The target was acyl carrier protein from Eubacteriales, a small, mostly helical protein whose relatives carry growing acyl chains during fatty acid synthesis. The sequence used, which may be one domain of the protein, was: MLACSNVILNNKEVRISIFNGGITNMDKKEILKMILDNLEIEDDLGFDAELDKLEQWDSMAVIAFIAFADDKFNKSISVSNIKSCRTIGDLVDLLL

The site combined two kinds of surface. A loop containing Leu54, Glu55, Gln56, Trp57 and Asp58 supplied negative charge and exposed backbone, with Lys53 just before it. The helix that followed, with Ser59, Met60, Val62 and Ile63, formed a greasy face together with Val79 and Ile82, and Lys83 lay at its edge. The binder was an antibody Fv, with its heavy chain called HC and its light chain LC, and residues were counted straight along each chain. The structures and the effects on binding described here were all computed from models, and none has been tested by experiment.

The first baseline, HC variable domain followed by LC variable domain, was: VH: QVQLVQSGAEVKKPGASVKVSCKASGYTFTNYSIHWVRQAPGQGLEWMGETFIVVNYSTYNEKFKGKATMTRDTSTSTAYMELSSLRSEDTAVYYCTIFTRSRRILEYWGQGTLVTVSS VL: DIVMTQTPLSLSVTPGQPASISCRSSQSLLLSNGNSRLEWYLQKPGQSPKLLIYKGSNRFSGVPDRFSGSGSGTGFTLKISRVEAEDVGVYYCFQNTPFTKTFGGGTKLEIK

The predicted pose of the binder on its target:
């Protein structure tokens, strides 16, 4: 039996997906778009985009990302966690 | 009118420590990192490290790990850099500077603090 | 750890003549948009450093157009098309990555 696996939460811009065998408040693509917006990147970059190749990825961006993670995701992310990230996808994974 | 005003010149003996202050005004102190740069007499500029103010975390040039300690006090909008176990080679002008987001540069610099280490 | 190597250590230039200063990084500073994480600063005697060039080739506000930055990846050049007396001082290249920052050793420019 396929359960009704699309639940739309009123008052949230985030959808929960049950079809993937788990529940998230946001999918990876939505998180990616939020990160690109936080970095003020207009280009449509993928998960494999390398952080050290992005002009916008500077020391201020690190500060902004930590604040963004706390404010939007209730995640307390350390600078050492971010130093181990190579791609935007790695940043997305910190917010899952 | 962003300003960085540093503490006055210091004369120290070898083995002592010194704490240089950098008081910031004209911007929201937590929005930008504070960097420290040294310049020994007649020598070039050396980046020492930075403090990410909002998270109270500092990253150091390897050369200065164990020598320098960078801190801040958000209630007074002041960054600090402490040097321990001073040697004559630590004689230098020490600058604080702000990394700004508009051009991603070290845009505003303090006036410098001369630390002289002599016996 | 990114090493920045500047050459020459000093140069002496007749007013009105060109000058060229080289900077080499141990790692590529190239960004996906074609800019580089590379800045040039001038420190005039008795002053704090002042920005000349950022992102490899962008002149900062108020910097005369006789200054130009070029290069990419690991090799960079600052050129002054016509040196003037006010250009004396020490020139530094600077790499500005998120977690590490490194000045070159500096190049002293003097007037003959």
């Amino acid at each position: 039996m396929l359960a009704c696996s699309n639940v739309i939460l009123n008052n949230k811009e985030v959808r929960i997906s049950i079809f993937n065998g788990g529940i998230t408040n946001m999918d990876k693509k939505e998180i990616l778009k939020m990160i690109l917006d936080n970095l003020e990147i207009e280009d449509d970059l993928g998960f494999d985009a390398e952080l050290d190749k992005l002009e916008q990825w500077d020391s201020m961006a690190v500060i902004a990302f930590i604040a963004f993670a706390d404010d939007k995701f209730n995640k307390s992310i350390s600078v050492s966690n971010i130093k181990s990230c190579r791609t935007i996808g790695d940043l997305v994974d910190l917010l899952l | 009118q962003v300003q960085l005003v540093q503490s006055g010149a210091e004369v120290k003996k070898p083995g002592a420590s010194v704490k240089v202050s950098c008081k910031a005004s004209g911007y929201t102190f937590t929005n930008y990192s504070i960097h420290w740069v040294r310049q020994a007499p007649g020598q070039g500029l050396e980046w020492m490290g930075e403090t990410f103010i909002v998270v109270n975390y500092s990253t150091y040039n390897e050369k200065f790990k164990g020598k320098a300690t960078m801190t801040r006090d958000t209630s007074t909008s002041t960054a600090y850099m402490e040097l321990s176990s001073l040697r004559s080679e630590d004689t230098a002008v020490y600058y604080c500077t702000i990394f700004t987001r508009s051009r991603r540069i070290l845009e505003y610099w303090g006036q410098g603090t001369l630390v002289t280490v002599s016996s | 750890d990114i090493v920045m190597t500047q050459t020459p250590l000093s140069l002496s230039v007749t007013p009105g003549q060109p000058a060229s200063i080289s900077c080499r990084s141990s790692q590529s500073l190239l960004l996906s948009n074609g800019n580089s994480r590379l800045e040039w600063y001038l420190q005039k005697p008795g002053q704090s450093p002042k920005l000349l060039i950022y992102k490899g080739s962008n002149r900062f506000s108020g910097v005369p157009d006789r200054f130009s930055g070029s290069g990419s990846g690991t090799g960079f050049t600052l050129k002054i098309s016509r040196v003037e007396a006010e250009d004396v001082g020490v020139y530094y290249c600077f790499q500005n990555t998120p977690f590490t920052k490194t000045f070159g050793g500096g190049t002293k420019l003097e007037i003959k």

The first mutant carried two LC substitutions, L31F in CDR-L1 and P98N in CDR-L3. The predicted binding outcome, with the baseline as the point of comparison, was a loss. Leu31 had lain against Lys53 and Glu55, and Phe31 kept both and added Leu54. Pro98 had rested on Trp57 and Asp58, whereas Asn98 only grazed Asp52. Proline's stiffness may have suited this loop, though the pair was not separated. The baseline stood.

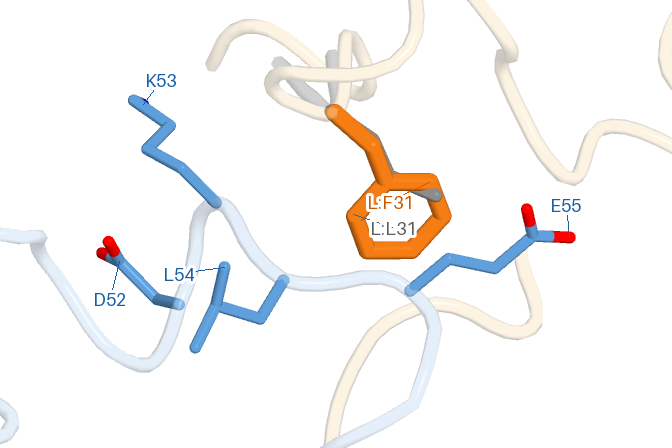
Close-up of LC L31F, with the old side chain in gray, the new one in orange and target residues Asp52, Lys53, Leu54 and Glu55 in blue. Here and below, any dashes link polar atoms that lie close in one sampled model; a bond that most other predictions lack is treated as absent in the text.

The next mutant combined HC T59E in CDR-H2 with LC P98H and K101T in CDR-L3. Carrying these substitutions, the binder was predicted to attach to the target less firmly. Thr59 had just reached Lys83, and Glu59 formed a salt bridge with it, as opposite charges can. His98 moved to Asp52, giving up Trp57 and Asp58, and Thr101 lost a slight touch on Ser59. The new salt bridge evidently did not make up for the rest of the change, and the baseline was kept.

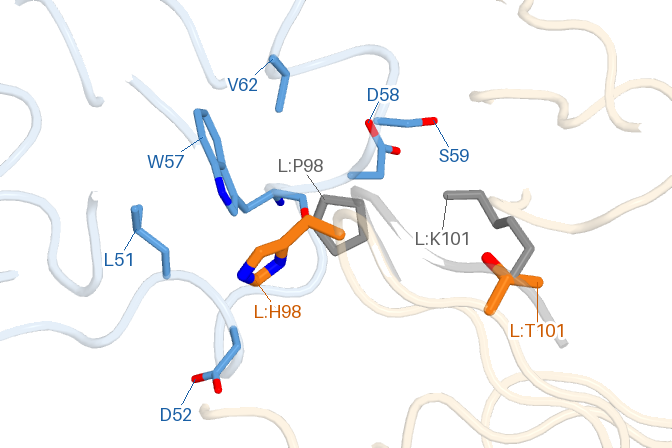
Close-up of LC P98H and K101T, with target residues including Asp52, Trp57, Asp58 and Ser59.

Two LC substitutions followed, S32P in CDR-L1 and P98F in CDR-L3. Judged against the baseline, this mutant's predicted hold on the target was much looser. Ser32 had bonded to Lys53 twice, backbone to backbone and through its side chain to the target's backbone, while Pro98 had covered Trp57 and Asp58. The mutant could not be placed reliably, so its new contacts are unknown. Proline has no side-chain hydroxyl, so the loss of at least one of those hydrogen bonds is a reasonable inference. Neither substitution was carried forward.

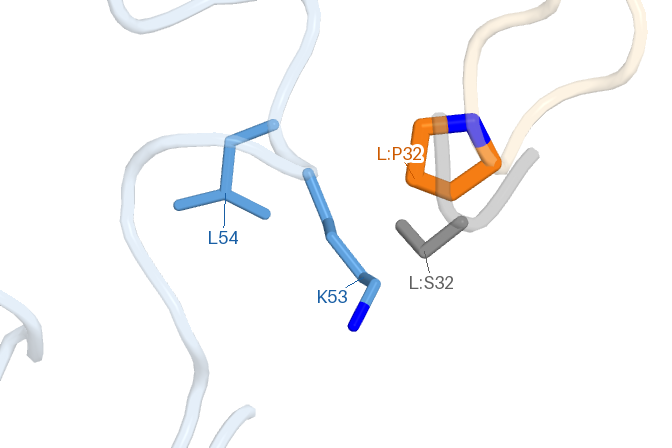
Close-up of LC S32P, with target residues Lys53 and Leu54.

In CDR-H1, HC N31Y was paired with HC S33D. The predicted effect on target engagement was a reduction relative to the baseline. Tyr31 touched Met60 as lightly as Asn31 had. Asp33 gained a hydrogen bond to Ser59, where Ser33 had made only slight contact with Ser59 and Met60. Elsewhere, HC Phe99 came away from Met60 and HC Arg104 from Gln56. A likely drawback of Asp33 was its negative charge, placed near an acidic stretch of the target. The baseline was unchanged.

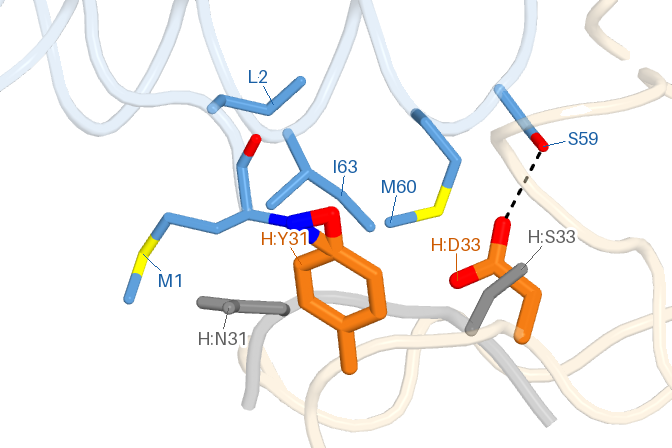
Close-up of HC S33D and N31Y, with target residues including Ser59, Met60 and Ile63.

The next mutant joined HC Y32H in CDR-H1 to LC F99T in CDR-L3. Together they were predicted to make binding weaker. Tyr32 had covered Met60, and His32 made no lasting contact. Phe99 had spanned Val62, Val79, Ile82 and Lys83, of which the small Thr99 kept only Lys83. HC Phe99, HC Arg104 and LC Asn35 also lost contacts with Met60, Gln56 and Glu55 respectively. The simplest inference is that too much nonpolar surface was given up. Neither change was adopted.

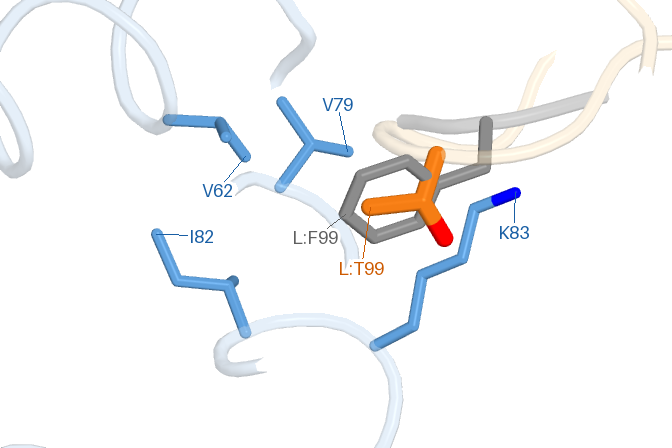
Close-up of LC F99T, with target residues Val62, Val79, Ile82 and Lys83.

Three substitutions came next: HC N31I and Y32R in CDR-H1, and LC P98D in CDR-L3. The predicted outcome, with the baseline as the point of comparison, was a large loss. Before the change, Asn31 had brushed Met60, Tyr32 had lain against it, and Pro98 had sat on Trp57 and Asp58. The mutant had no dependable modeled position. Asp98 would have brought a negative charge toward Asp58, a plausible source of repulsion, but its share of the loss cannot be isolated. The baseline stayed in place.

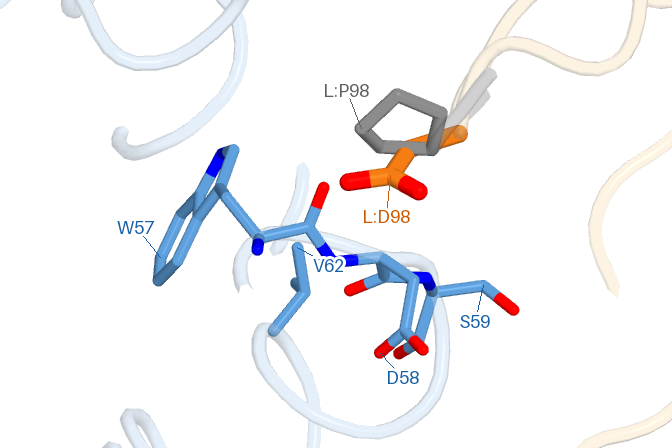
Close-up of LC P98D, with target residues Trp57, Asp58, Ser59 and Val62.

Another mutant paired HC T100N in CDR-H3 with LC T97G in CDR-L3. Carrying both, the binder was predicted to attach to the target more firmly. Neither position held the target before or after. The visible change was at HC Arg104, whose side chain gained a hydrogen bond to the backbone of Glu55 and lay against that residue, while leaving Gln56. The substitutions may have acted indirectly by resettling the loops, but the contacts do not show how. Both were carried forward into a new baseline.

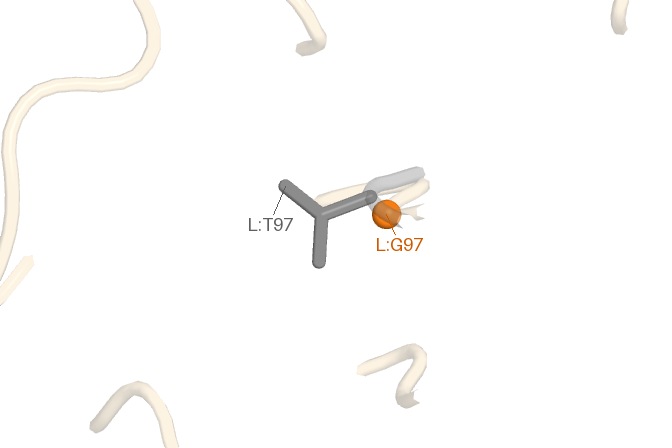
Close-up of LC T97G, where no target residue is close enough to be drawn.

On that background, LC K55R in CDR-L2 was combined with LC P98N in CDR-L3. Judged against the baseline, the mutant's predicted hold on the target was much looser. Yet Arg55 preserved the salt bridge that Lys55 had made with Glu55, and Asn98 stayed against Trp57 and Asp58 while adding a side-chain hydrogen bond to the backbone of Trp57. The contacts therefore do not explain the result. Both substitutions were set aside.

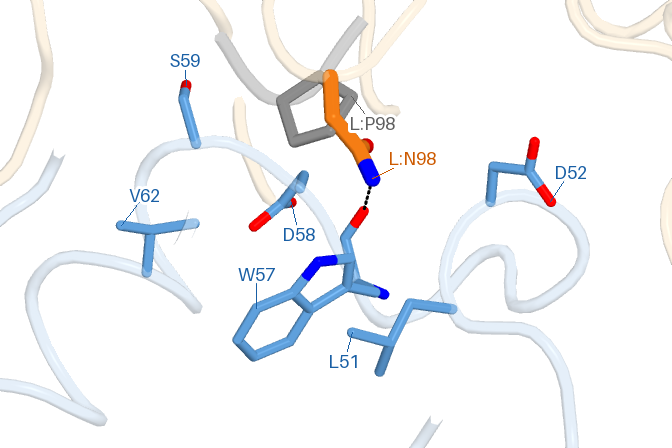
Close-up of LC P98N, with target residues including Asp52, Trp57, Asp58 and Ser59.

The following mutant carried HC Y57F in CDR-H2 with HC F99R and R103G in CDR-H3. The predicted effect on target engagement was comparable to the baseline. Phe57 kept Ile63 but lost Val79. Arg99 gave up a faint touch on Asp58, and residue 103 was idle throughout. HC Arg104 lost its salt bridge with Asp58 and its contacts with Glu55. Why such losses cost so little is not evident from the contacts. The baseline was retained.

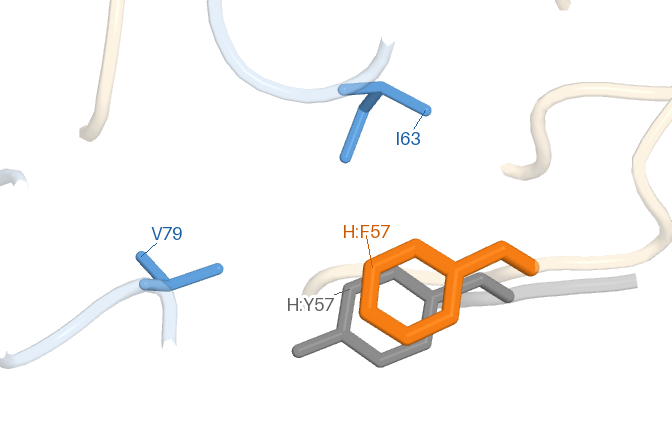
Close-up of HC Y57F, with target residues Ile63 and Val79.

Three more HC substitutions were then combined: S33I in CDR-H1, E50K in CDR-H2 and R101M in CDR-H3. They were predicted to make binding much weaker. Ser33 had brushed Met60, Glu50 had hydrogen-bonded to Ser59, and Arg101 had formed a salt bridge with Asp58 while covering Met60. No trustworthy arrangement of the mutant emerged. Methionine carries no charge, so R101M could not have kept the salt bridge, though the other two changes may have contributed. None was retained.

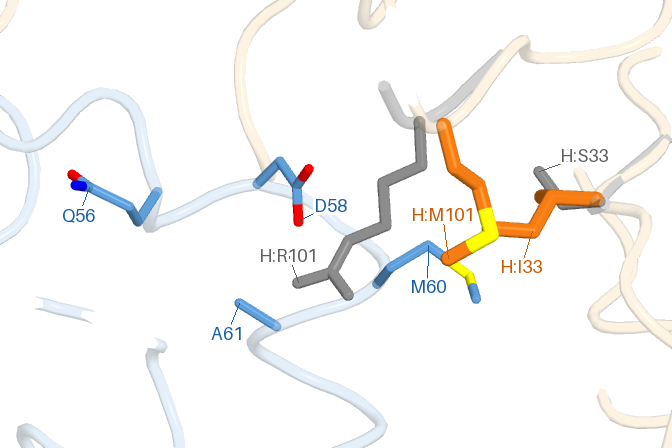
Close-up of HC R101M and S33I laid onto the earlier design's pose, with target residues Gln56, Asp58, Met60 and Ala61.

HC F99Y in CDR-H3 was next tried with LC K101Q in CDR-L3. The predicted outcome, with the baseline as the point of comparison, was a gain. Phe99 had scarcely met Asp58. Tyr99 hydrogen-bonded to it and lay against both Asp58 and Met60. Tyrosine pairs a polar hydroxyl with an aromatic ring, which plausibly suited a spot where acid meets grease. Residue 101 touched Ser59 only lightly in either form, but its contribution was not separated. Both substitutions joined the baseline.

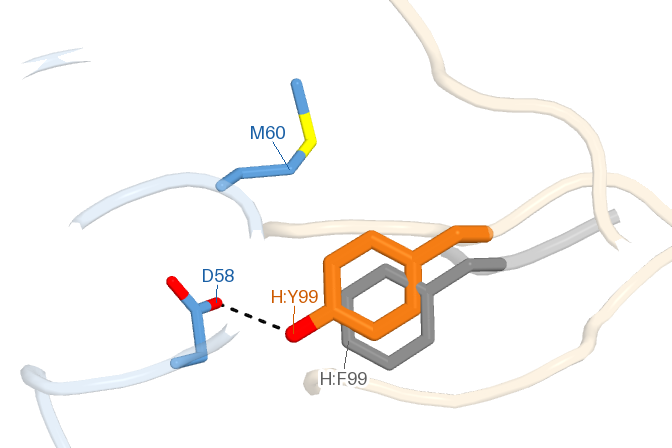
Close-up of HC F99Y, with target residues Asp58 and Met60.

The next three substitutions were all in HC: F29Y in CDR-H1, I53F in CDR-H2 and I105A in CDR-H3. Carrying them, the binder was predicted to attach to the target more firmly. None of the three positions met the target in either version. Instead, HC Asn31 settled against Met60, and the side chain of HC Arg101 gained a hydrogen bond to the backbone of Gln56. An indirect effect is likely, but it cannot be assigned to any one change. All three were carried forward.

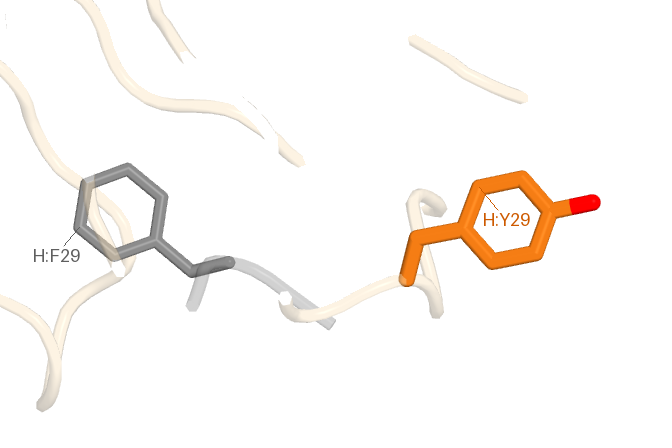
Close-up of HC F29Y, with the old binder laid onto the new pose and no target residue close enough to be drawn.

HC N31Y then returned, this time with LC L30R in CDR-L1. Judged against the baseline, the mutant's predicted hold on the target was neither firmer nor looser. Tyr31 lay against Met60 as Asn31 had, and Arg30 reached Asp52 and Lys53 as faintly as Leu30. With the contacts essentially preserved, an even result was unsurprising. The baseline did not change.

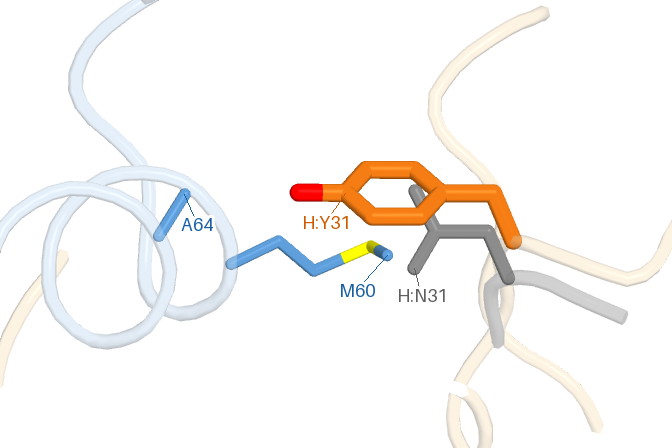
Close-up of HC N31Y, with target residues Met60 and Ala64.

Another mutant combined HC N31D in CDR-H1, HC N100T in CDR-H3 and LC G97T in CDR-L3, the latter two restoring the original residues. The predicted effect on target engagement was a reduction relative to the baseline. Asp31 kept only a trace of the Met60 contact, perhaps because a charged group suits a nonpolar neighbor poorly. Residue 100 remained idle, and Thr97 lost a faint touch on Ser59. LC Pro98 and Phe99 both gained Ser59, but lost Trp57 and Ile82 respectively. The substitutions were dropped.

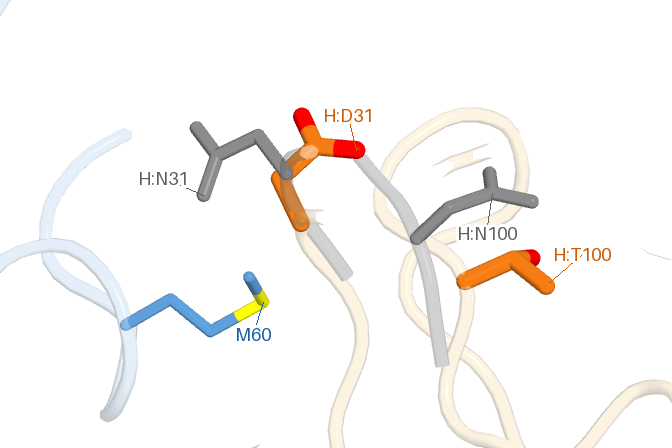
Close-up of HC N31D and N100T, with target residue Met60.

HC F52V in CDR-H2, HC Y99L in CDR-H3 and LC R37K in CDR-L1 were tested together. They were predicted to make binding weaker. Val52 kept Met60 and Ile63 but lost Ser59, and Leu99 kept Met60 but lost Asp58. Lys37 made no lasting contact, where Arg37 had hydrogen-bonded through its side chain to the backbone of Leu54 and Trp57. New contacts from HC Ser33 to Met60 and HC Thr59 to Ile63 were offset by losses at HC Asn31, Val55 and Tyr57. Leucine cannot replace tyrosine's hydroxyl, one probable part of the cost. The baseline held.

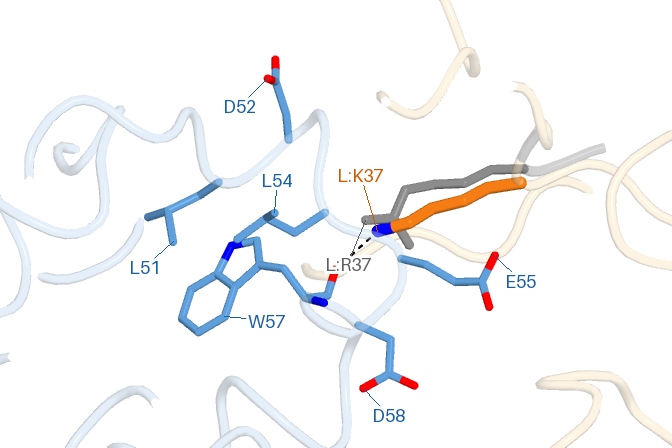
Close-up of LC R37K, with target residues including Leu54, Glu55, Trp57 and Asp58.

The next mutant carried HC Y57S in CDR-H2, LC R37Y in CDR-L1 and LC G97A in CDR-L3. The predicted outcome, with the baseline as the point of comparison, was a loss. Ser57 merely grazed Ile63, where Tyr57 had covered Ile63 and Val79. Tyr37 lost both backbone hydrogen bonds and just reached Asp52, and Ala97 lost its slight touch on Ser59. HC Arg104 also lost its salt bridge with Asp58 and its packing against Glu55, while LC Leu31 gained Leu54 and LC Pro98 gained Ser59. Serine's small size offers a likely reason for the lost nonpolar contact. None of the three was kept.

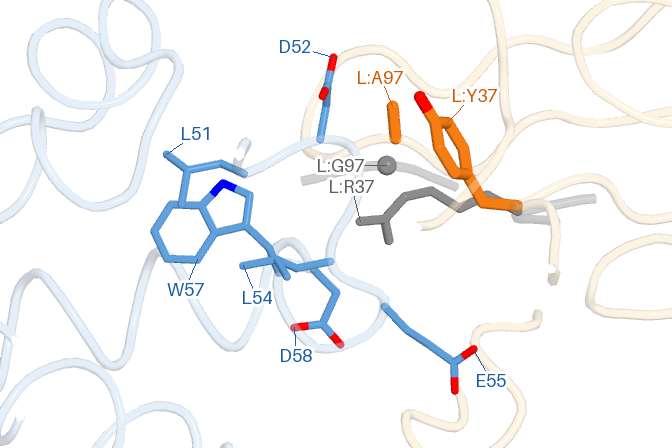
Close-up of LC R37Y and G97A, with target residues including Leu54, Glu55, Trp57 and Asp58.

The best design overall was therefore the baseline that had gained HC F29Y, I53F and I105A, on top of HC T100N and F99Y and LC T97G and K101Q. Its predicted binding was far stronger than that of the starting design, and its interface was modeled with confidence. Its sequence was: VH: QVQLVQSGAEVKKPGASVKVSCKASGYTYTNYSIHWVRQAPGQGLEWMGETFFVVNYSTYNEKFKGKATMTRDTSTSTAYMELSSLRSEDTAVYYCTIYNRSRRALEYWGQGTLVTVSS VL: DIVMTQTPLSLSVTPGQPASISCRSSQSLLLSNGNSRLEWYLQKPGQSPKLLIYKGSNRFSGVPDRFSGSGSGTGFTLKISRVEAEDVGVYYCFQNGPFTQTFGGGTKLEIK

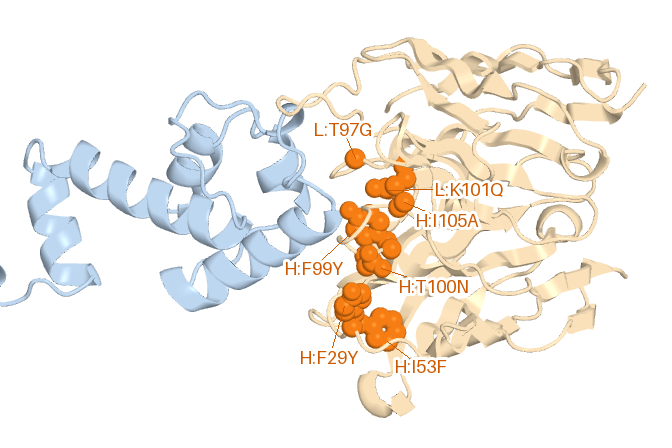
The whole final complex, with the target in pale blue, the binder in pale orange and the side chains that differ from the start as orange spheres.

Taken together, the predictions favored a binder that matched both halves of the site. Against the acidic loop, they favored positive or hydrogen-bonding side chains: HC Arg101 and Arg104 and LC Lys55 for charge, LC Asn33 and Asn35 for Glu55, and LC Arg37 for exposed backbone, where neither lysine nor tyrosine kept its bonds. The case for Arg104 was less firm, since one mutant lost its main contacts at no predicted cost. Against the helical face, they favored broad nonpolar or aromatic side chains at HC 52 and 57 and LC 99. HC 99 seemed best served by tyrosine, which reached both Asp58 and Met60. HC 31 accepted asparagine or, on the later background, tyrosine, whereas aspartate coincided with a loss. LC Pro98 was best left alone: asparagine, histidine, phenylalanine and aspartate all accompanied losses, though never in isolation. The features to avoid were added negative charge near the acidic loop, small residues where the greasy face needs cover, and proline at LC 32. Residues away from the target also deserved attention, because two of the predicted gains came from mutants whose substitutions did not touch it. As nearly every substitution was tested in company, these are leanings to be checked one change at a time, not rules.